# Mutating an antibody against a DUF4157 domain-containing protein

The target is a DUF4157 domain-containing protein from Bacteroidales: MHIIGNKRIPFRGFQAINLFGIVFARRECLPLSAVTINHEKIHTQQMRELAFFPFYLLYVAEWMFKSIRRRSFRQGYLSISFEREAYANQEDLSYLEKRKRWGFVKYM

The starting antibody Fv, numbered sequentially along each chain: VH: QVQLKESGPGLVAPSQSLSITCTVSGFPLKNYAIHWVRQPPGKGLEWLGVIYRLGIIAYNSALMSRVSISKDNSKSQVFLKMKSLQTDDTAMYYCAREAQIEDTDKYVMDYWGQGTSVTVSS VL: QAVVTQESALTTSPGETVTLTCRSSTGPVTDDNDANWVQEKPDHLFTGLIGGTSNRVPGVPARFSGSLIGDKAALTITGAQTEDEAIYFCALKEKHDWVFGGGTKLTVL

Predicted starting complex, target first:
């Protein structure tokens, strides 16, 4: 996984953003913790399974659907299947050794 | 046949850094996790860390400020670096392969290198 | 940091059954600790025997078995042979760390 340190993205208050498997981290947050790196690598595997661009379409669609249902953009975000998989497993640094393809589906 | 071979400096002065290379053969490094373990003279084994097949690294919590692990899949090499060495870092250093046991979701450190001796002189 | 404790030495005879144990200072050993058993023979020849508490590595003789006994991981050698004389280490996964025991020297007389 490529990690690029920079001063501009993501916005302040965030450590890193994963854009097409390339992680952009704020320099003040480097080095990223192993848990944060694992979280972003889980997303990279989700992206690979969904051919990257379709991942983003599905991500936004699920986010909007769940935000409407929960009447909150934050609760919608926390309810996205991709994010639920990542947050549930990020503390297990061996998770990607044992993760089966389509692992996010059980979090839908 | 699966083989792992460690190559290191042998002798290191206190406060200096250690670099050891584990060269593997008989399997594609990209598909396996590699552990680093050391054995001080007359003592048991101490786990240093692991690099998983997709690049996630876990370190021994007591040593994580001083230890760095990396790899190059194309060269079949795994690298251990330690800084700020002291005499109690004198040990045999090993790399070990972690493999999935067939028909299970369980893993084992099945093949080990022969080790390389590192002495930190005072 | 967790401490993993093993018997320092055990003596057995050919054909006898011997059990080596592995205890954690943090609590009972469970399947979540992914107990590994590793054999060391002279001159630093290490070989994995058991992973995931009870799963034998292919090629390891069937006389080696792994289990949980009470609060400990256990390696049982049923029908010990003279070639089984070695040092046996257990390793337990404690959160993200692996912790090795001190090793058990098994003598077969």
């Amino acid at each position: 996984m490529h990690i690029i340190g920079n001063k501009r993205i993501p916005f302040r208050g965030f450590q890193a953003i994963n854009l097409f498997g390339i992680v952009f981290a704020r320099r003040e947050c480097l080095p990223l913790s192993a848990v944060t790196i694992n979280h972003e690598k889980i997303h990279t595997q989700q992206m690979r399974e969904l051919a990257f661009f379709p991942f983003y379409l599905l991500y936004v669609a699920e986010w909007m659907f769940k935000s409407i249902r929960r009447r909150s953009f934050r609760q919608g975000y926390l309810s996205i299947s991709f994010e639920r998989e990542a947050y549930a497993n990020q503390e297990d640094l061996s998770y990607l050794e044992k993760r089966k393809r389509w692992g996010f589906v059980k979090y839908m | 046949q699966v083989q792992l071979k460690e190559s290191g400096p042998g002798l290191v002065a206190p406060s200096q850094s250690l670099s050891i290379t584990c060269t593997v053969s008989g399997f594609p490094l990209k598909n396996y996790a590699i552990h680093w373990v050391r054995q001080p003279p007359g003592k048991g084994l101490e786990w240093l860390g692991v690099i998983y097949r997709l690049g996630i690294i876990a370190y021994n919590s007591a040593l994580m400020s001083r230890v760095s692990i990396s790899k190059d899949n194309s060269k079949s090499q795994v690298f251990l670096k330690m800084k700020s060495l002291q005499t109690d870092d004198t040990a045999m250093y090993y790399c070990a392969r972690e493999a999935q046991i067939e028909d299970t979701d369980k893993y084992v450190m099945d093949y080990w290198g022969q080790g390389t001796s590192v002495t930190v002189s005072s | 940091q967790a401490v993993v404790t093993q018997e320092s030495a055990l003596t057995t005879s050919p054909g006898e059954t011997v059990t080596l144990t592995c205890r954690s200072s943090t609590g009972p050993v469970t399947d979540d600790n992914d107990a590994n058993w590793v054999q060391e023979k002279p001159d630093h020849l290490f070989t994995g025997l058991i992973g995931g508490t009870s799963n034998r590595v292919p090629g390891v003789p069937a006389r080696f078995s792994g289990s949980l006994i009470g609060d400990k991981a256990a390696l049982t050698i049923t029908g010990a042979q003279t070639e089984d004389e070695a040092i046996y280490f257990c390793a337990l996964k404690e959160k993200h760390d692996w912790v090795f025991g001190g090793g058990t020297k098994l003598t077969v007389l």

Every structure and binding outcome here comes from computation, not measurement.

## Tyrosine in place of heavy Arg53

This mutant is predicted to bind more weakly. Arg53, in CDR-H2, hydrogen-bonds to the backbone of target Leu96 and, through its own backbone, to target Glu97. A rigid, neutral ring probably suits this acidic spot less than flexible, positive arginine, though the mutant's pose is uncertain.

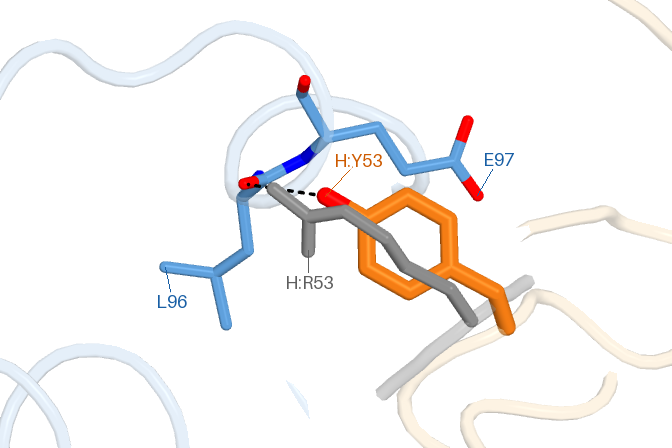
Tyrosine (orange) in place of heavy Arg53 (gray), with target Leu96 and Glu97 (blue). Throughout, dashed lines are the polar contacts of just the one model drawn; some don't hold up in repeat predictions, and the text doesn't count them.

## Tyrosine in place of light Lys93

Tyrosine here is also expected to make a weaker binder. Lys93 reaches from CDR-L3 to hydrogen-bond with target Ser94. The ring may be unable to reproduce that bond, but no reliable pose emerges to check.

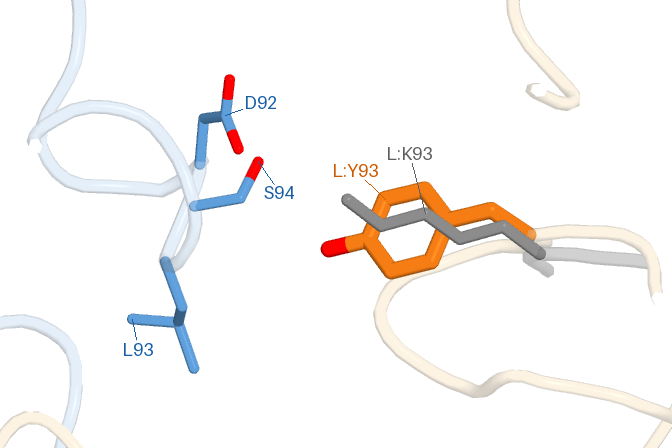
Tyrosine in place of light Lys93, near target Asp92, Leu93 and Ser94.

## Phenylalanine in place of heavy Tyr107

The phenylalanine mutant is predicted to bind more tightly. Tyr107, in CDR-H3, rests against target Glu97 and hydrogen-bonds to its backbone. Phenylalanine gives up that bond but lies against both Glu97 and Lys98, suggesting that covering these helical residues matters more than the hydroxyl. This mutant becomes the parent sequence.

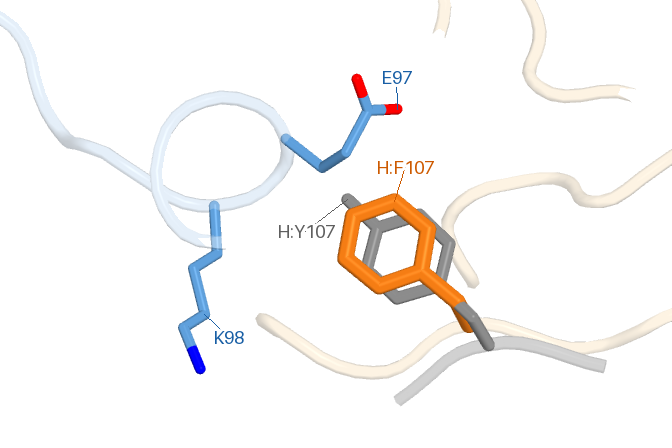
Phenylalanine in place of heavy Tyr107, with target Glu97 and Lys98.

## Glycine in place of heavy Ile56

This mutation is computed to be strongly unfavorable. Ile56, in CDR-H2, nestles against target Asn38, Lys41 and Leu93, spanning a helix and a loop. Glycine probably leaves a gap there and loosens the antibody loop, and the complex no longer models convincingly.

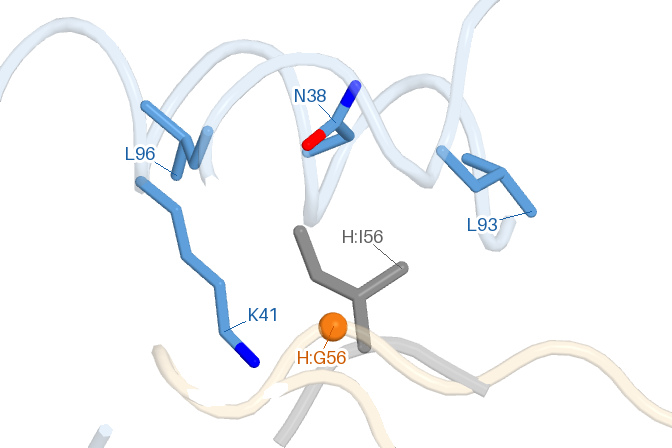
Glycine in place of heavy Ile56, with target Asn38, Lys41, Leu93 and Leu96.

## Lysine, arginine and valine in place of heavy Arg53, Leu54 and Gly55

Together, these are predicted to bind far more weakly. In the parent sequence, Arg53 now also forms a salt bridge with target Glu97. Leu54 contacts target Gln45 and Leu96 and makes a backbone hydrogen bond to Lys41, which Gly55 only grazes. Arginine at 54 might be repelled by Lys41, but the pose is unresolved and no single mutation can be blamed.

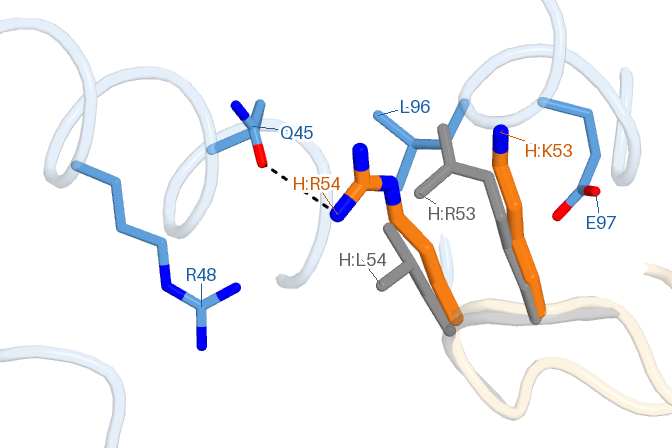
Lysine and arginine in place of heavy Arg53 and Leu54, with target Gln45, Arg48, Leu96 and Glu97.

## Valine in place of light Ala35

Predicted binding stays about the same. Neither residue at this CDR-L1 position touches the target consistently, which may be why the extra bulk is tolerated. The parent sequence keeps alanine.

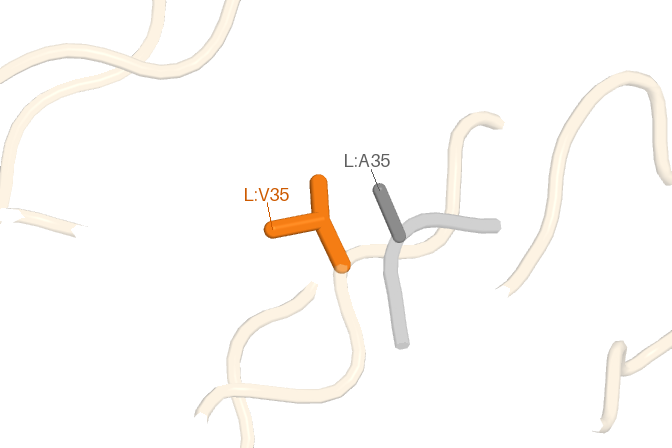
Valine in place of light Ala35, with no target residue near enough to show.

## Aspartate, proline and isoleucine in place of heavy Tyr52, Arg53 and Leu54

This mutant is expected to be a much weaker binder. Tyr52 lies across target Leu93, Ser94 and Glu97, so aspartate would trade a broad ring for a negative charge beside an acid. Proline cannot keep Arg53's salt bridge, and isoleucine reshapes the side chain facing target Leu96. Any of these could contribute, and the new contacts are uncertain.

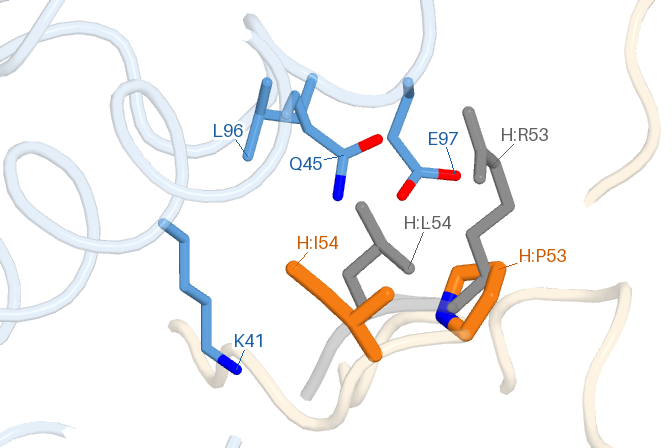
Proline and isoleucine in place of heavy Arg53 and Leu54, overlaid on the parent's pose with target Lys41, Gln45, Leu96 and Glu97.

## Leucine, tyrosine and leucine in place of heavy Ala33, Ile56 and Phe107

The combination is computed to be very unfavorable. Ala33, in CDR-H1, just brushes target Glu97. Larger residues at 33 and 56 may crowd the interface, while leucine at 107 removes the ring covering target Glu97 and Lys98. No dependable pose is found, and the three effects cannot be separated.

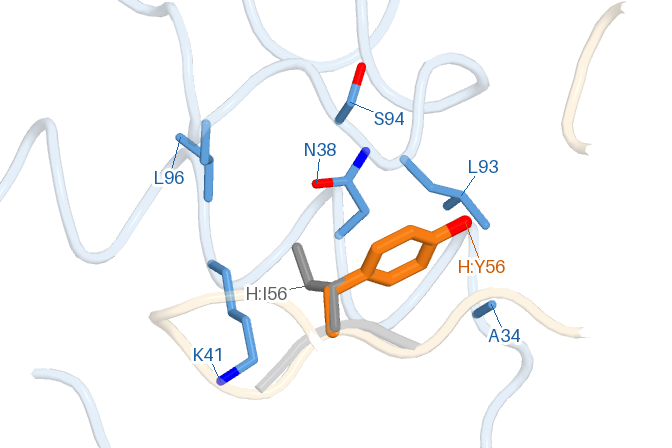
Tyrosine in place of heavy Ile56, overlaid on the parent's pose with target Asn38, Lys41, Leu93 and Leu96.

## Valine in place of heavy Ile34

The mutation is computed to be roughly neutral. It trims one carbon from a CDR-H1 residue that makes no lasting target contact before or after. Isoleucine stays in the parent sequence.

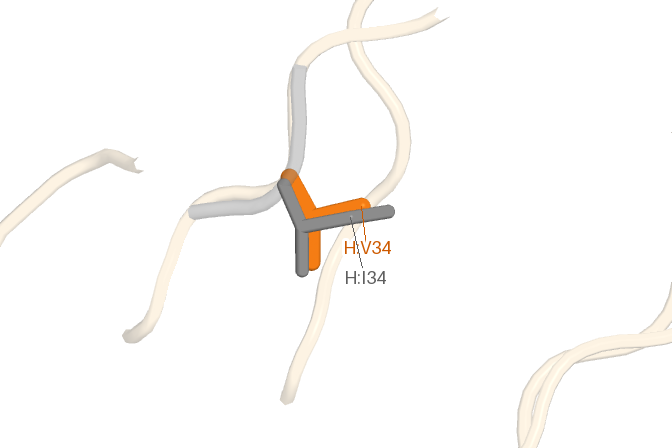
Valine in place of heavy Ile34, with no target residue in range.

## Isoleucine, lysine and asparagine in place of heavy Tyr52, Arg53 and Asp105

These three yield a mutant predicted to bind much more weakly. Tyr52 loses its ring, and lysine keeps Arg53's charge but offers fewer hydrogen-bond donors. In CDR-H3, neutral asparagine cannot maintain Asp105's salt bridge with target Lys100. Which loss matters most is unclear, as is the mutant's placement.

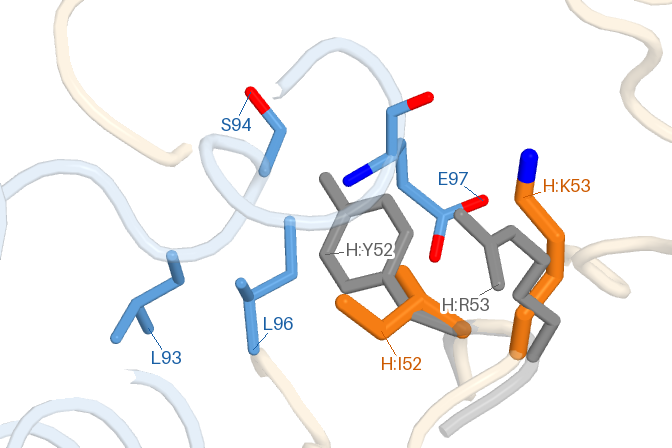
Isoleucine and lysine in place of heavy Tyr52 and Arg53, overlaid on the parent's pose with target Leu93, Ser94, Leu96 and Glu97.

## Threonine in place of light Lys93

A far weaker binder is expected from this mutation. Threonine can hydrogen-bond, but may be too short to reach target Ser94, and the model settles on no clear pose. Both it and tyrosine lack lysine's flexible reach and positive charge, which plausibly suit a loop containing target Asp92.

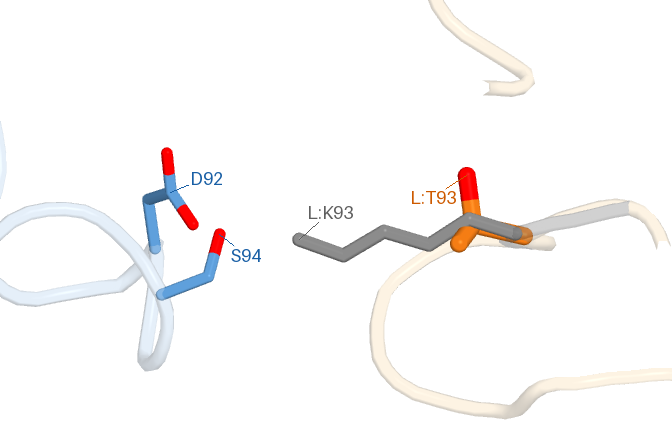
Threonine in place of light Lys93, overlaid on the parent's pose with target Asp92 and Ser94.

## Asparagine, phenylalanine and glutamine in place of heavy Leu54, heavy Ile56 and light Lys93

This set is computed to be highly unfavorable. It puts a polar amide where Leu54 meets target Leu96, a bulky ring where Ile56 meets target Leu93, and a neutral side chain where Lys93 bonds to target Ser94. Each could hurt, and the modelled complex is too uncertain to say more.

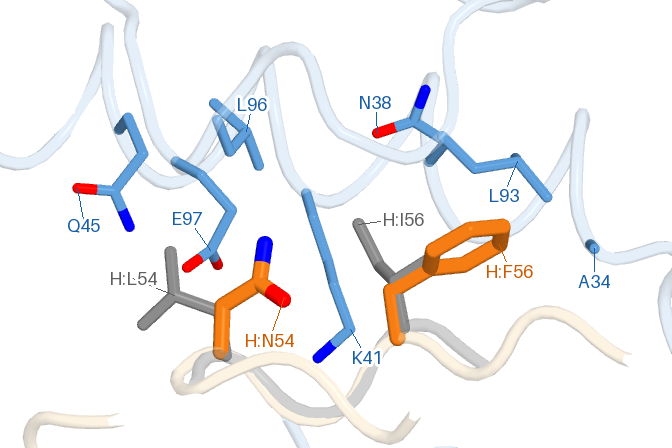
Asparagine and phenylalanine in place of heavy Leu54 and Ile56, overlaid on the parent's pose with target Asn38, Lys41, Gln45, Leu93 and Leu96.

## Lysine, valine and methionine in place of heavy Arg53, Ile57 and Ala58

The mutant is predicted to bind far more weakly. Ile57 skims target Ala34 and Leu93, and Ala58 lightly touches Leu93, where methionine might not fit. Lysine may also be a poor substitute for Arg53's bonding, but it is never tested alone, and this mutant has no trustworthy pose.

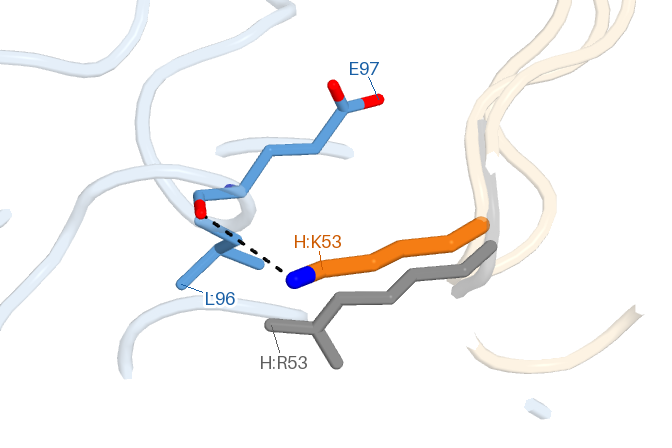
Lysine in place of heavy Arg53, with target Leu96 and Glu97.

## Threonine, valine and asparagine in place of heavy Lys30, light Thr53 and light His96

This mutant is expected to be a much stronger binder. Heavy position 30 and light position 53 make no steady target contact with either old or new residues. In CDR-L3, His96 of the parent sequence simply leans on target Leu93. Asparagine keeps that contact and hydrogen-bonds to the backbones of target Glu91 and Leu93.

A compact amide suits exposed loop backbone, making Asn96 a plausible source of the gain, although no mutant isolates it. The gain comes despite light Lys93 now sitting near the like charge of target Lys98. All three mutations enter the parent sequence.

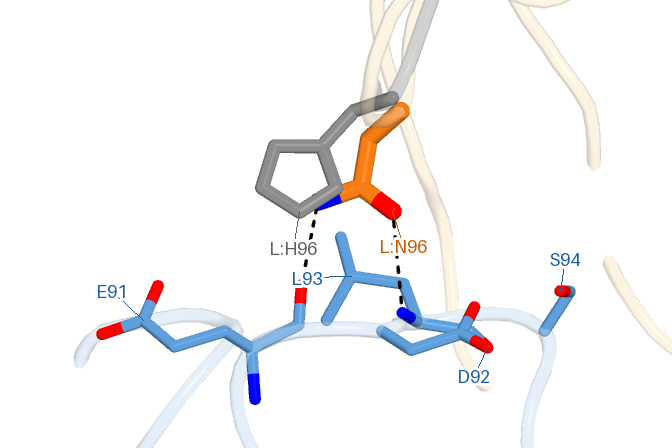
Asparagine in place of light His96, with target Glu91, Asp92, Leu93 and Ser94.

## Aspartate in place of heavy Phe107

Aspartate is computed to be unfavorable. Phenylalanine covers target Glu97 and Lys98, whereas the short acid holds no contact, even with the positive lysine. This fits a position that rewards a broad, nonpolar surface.

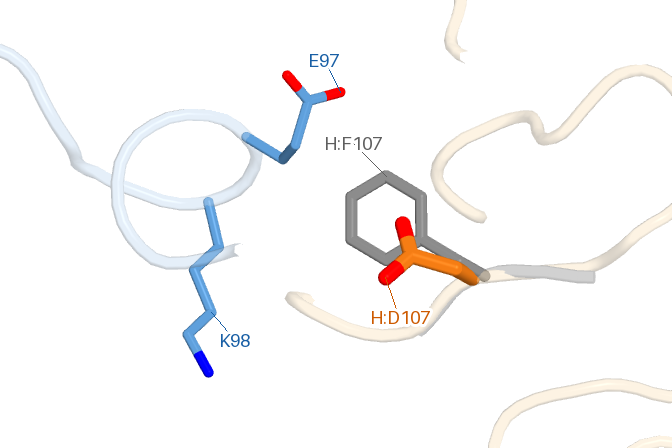
Aspartate in place of heavy Phe107, with target Glu97 and Lys98.

## Serine in place of heavy Tyr52

With serine, the antibody is predicted to bind much more weakly. A hydroxyl remains, but the ring spanning target Leu93, Ser94 and Glu97 is gone. That lost surface probably explains the drop, though the new pose is doubtful.

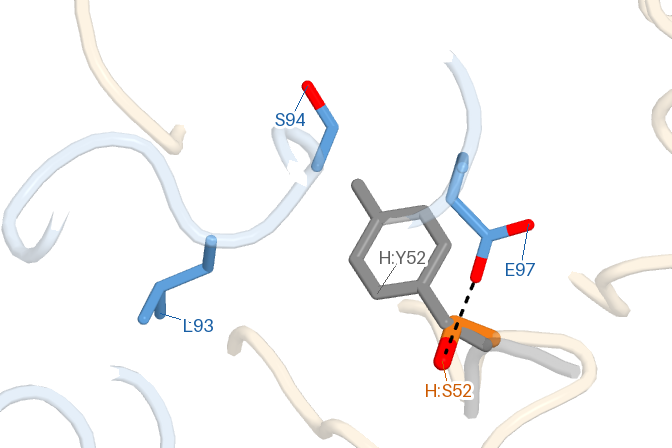
Serine in place of heavy Tyr52, with target Leu93, Ser94 and Glu97.

## Arginine in place of heavy Tyr52

Arginine is expected to give a far weaker binder. It contacts target Glu97 and forms a salt bridge with it, but abandons Leu93 and Ser94. Meanwhile, heavy Arg53 loses its own salt bridge and both hydrogen bonds. The new charge seems to displace an existing network, and like serine it fails to replace the ring's coverage.

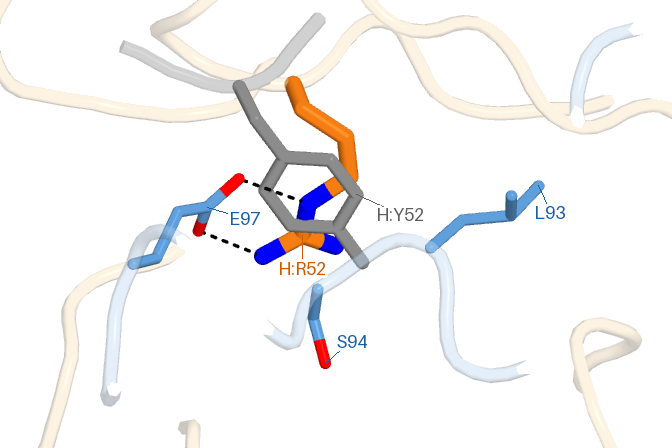
Arginine in place of heavy Tyr52, with target Leu93, Ser94 and Glu97.

## The resulting antibody

The best design carries heavy Thr30 and Phe107 with light Val53 and Asn96. It is predicted to bind far more tightly than the starting antibody, with moderate confidence in the modelled interface.

Its sequence is: VH: QVQLKESGPGLVAPSQSLSITCTVSGFPLTNYAIHWVRQPPGKGLEWLGVIYRLGIIAYNSALMSRVSISKDNSKSQVFLKMKSLQTDDTAMYYCAREAQIEDTDKFVMDYWGQGTSVTVSS VL: QAVVTQESALTTSPGETVTLTCRSSTGPVTDDNDANWVQEKPDHLFTGLIGGVSNRVPGVPARFSGSLIGDKAALTITGAQTEDEAIYFCALKEKNDWVFGGGTKLTVL

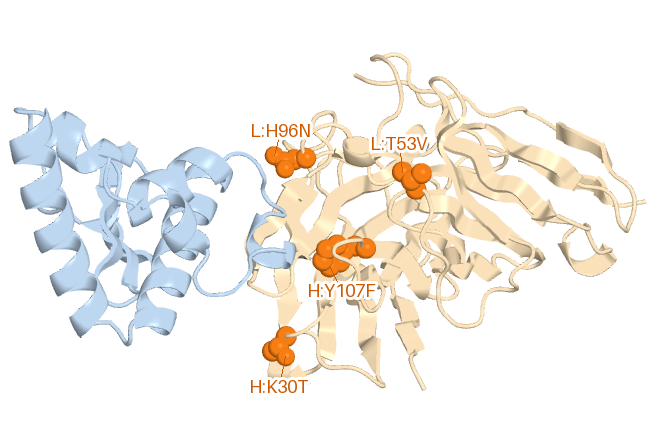
The final complex, with the target pale blue, the antibody pale orange and the mutated side chains as orange spheres.

## What this target wants

The predictions favor a CDR-H2 that keeps its shape and chemistry: an aromatic ring at heavy 52 across target Leu93, Ser94 and Glu97, arginine at 53 bonding to Leu96 and Glu97, and a branched hydrophobic side chain at 56 against Asn38, Lys41 and Leu93. Heavy Leu54 also contacts the target, but is only changed alongside other residues.

At heavy 107, they favor phenylalanine over tyrosine or aspartate for covering target Glu97 and Lys98. Along the target loop from Glu91 to Ser94, they favor long, positive lysine at light 93 and probably asparagine at light 96 to bond with the backbone.

They argue against shrinking heavy 52 or 56, replacing heavy Arg53 or light Lys93, and adding a charge that competes for target Glu97. Conservative swaps away from the interface, at heavy 34 and light 35, make little predicted difference.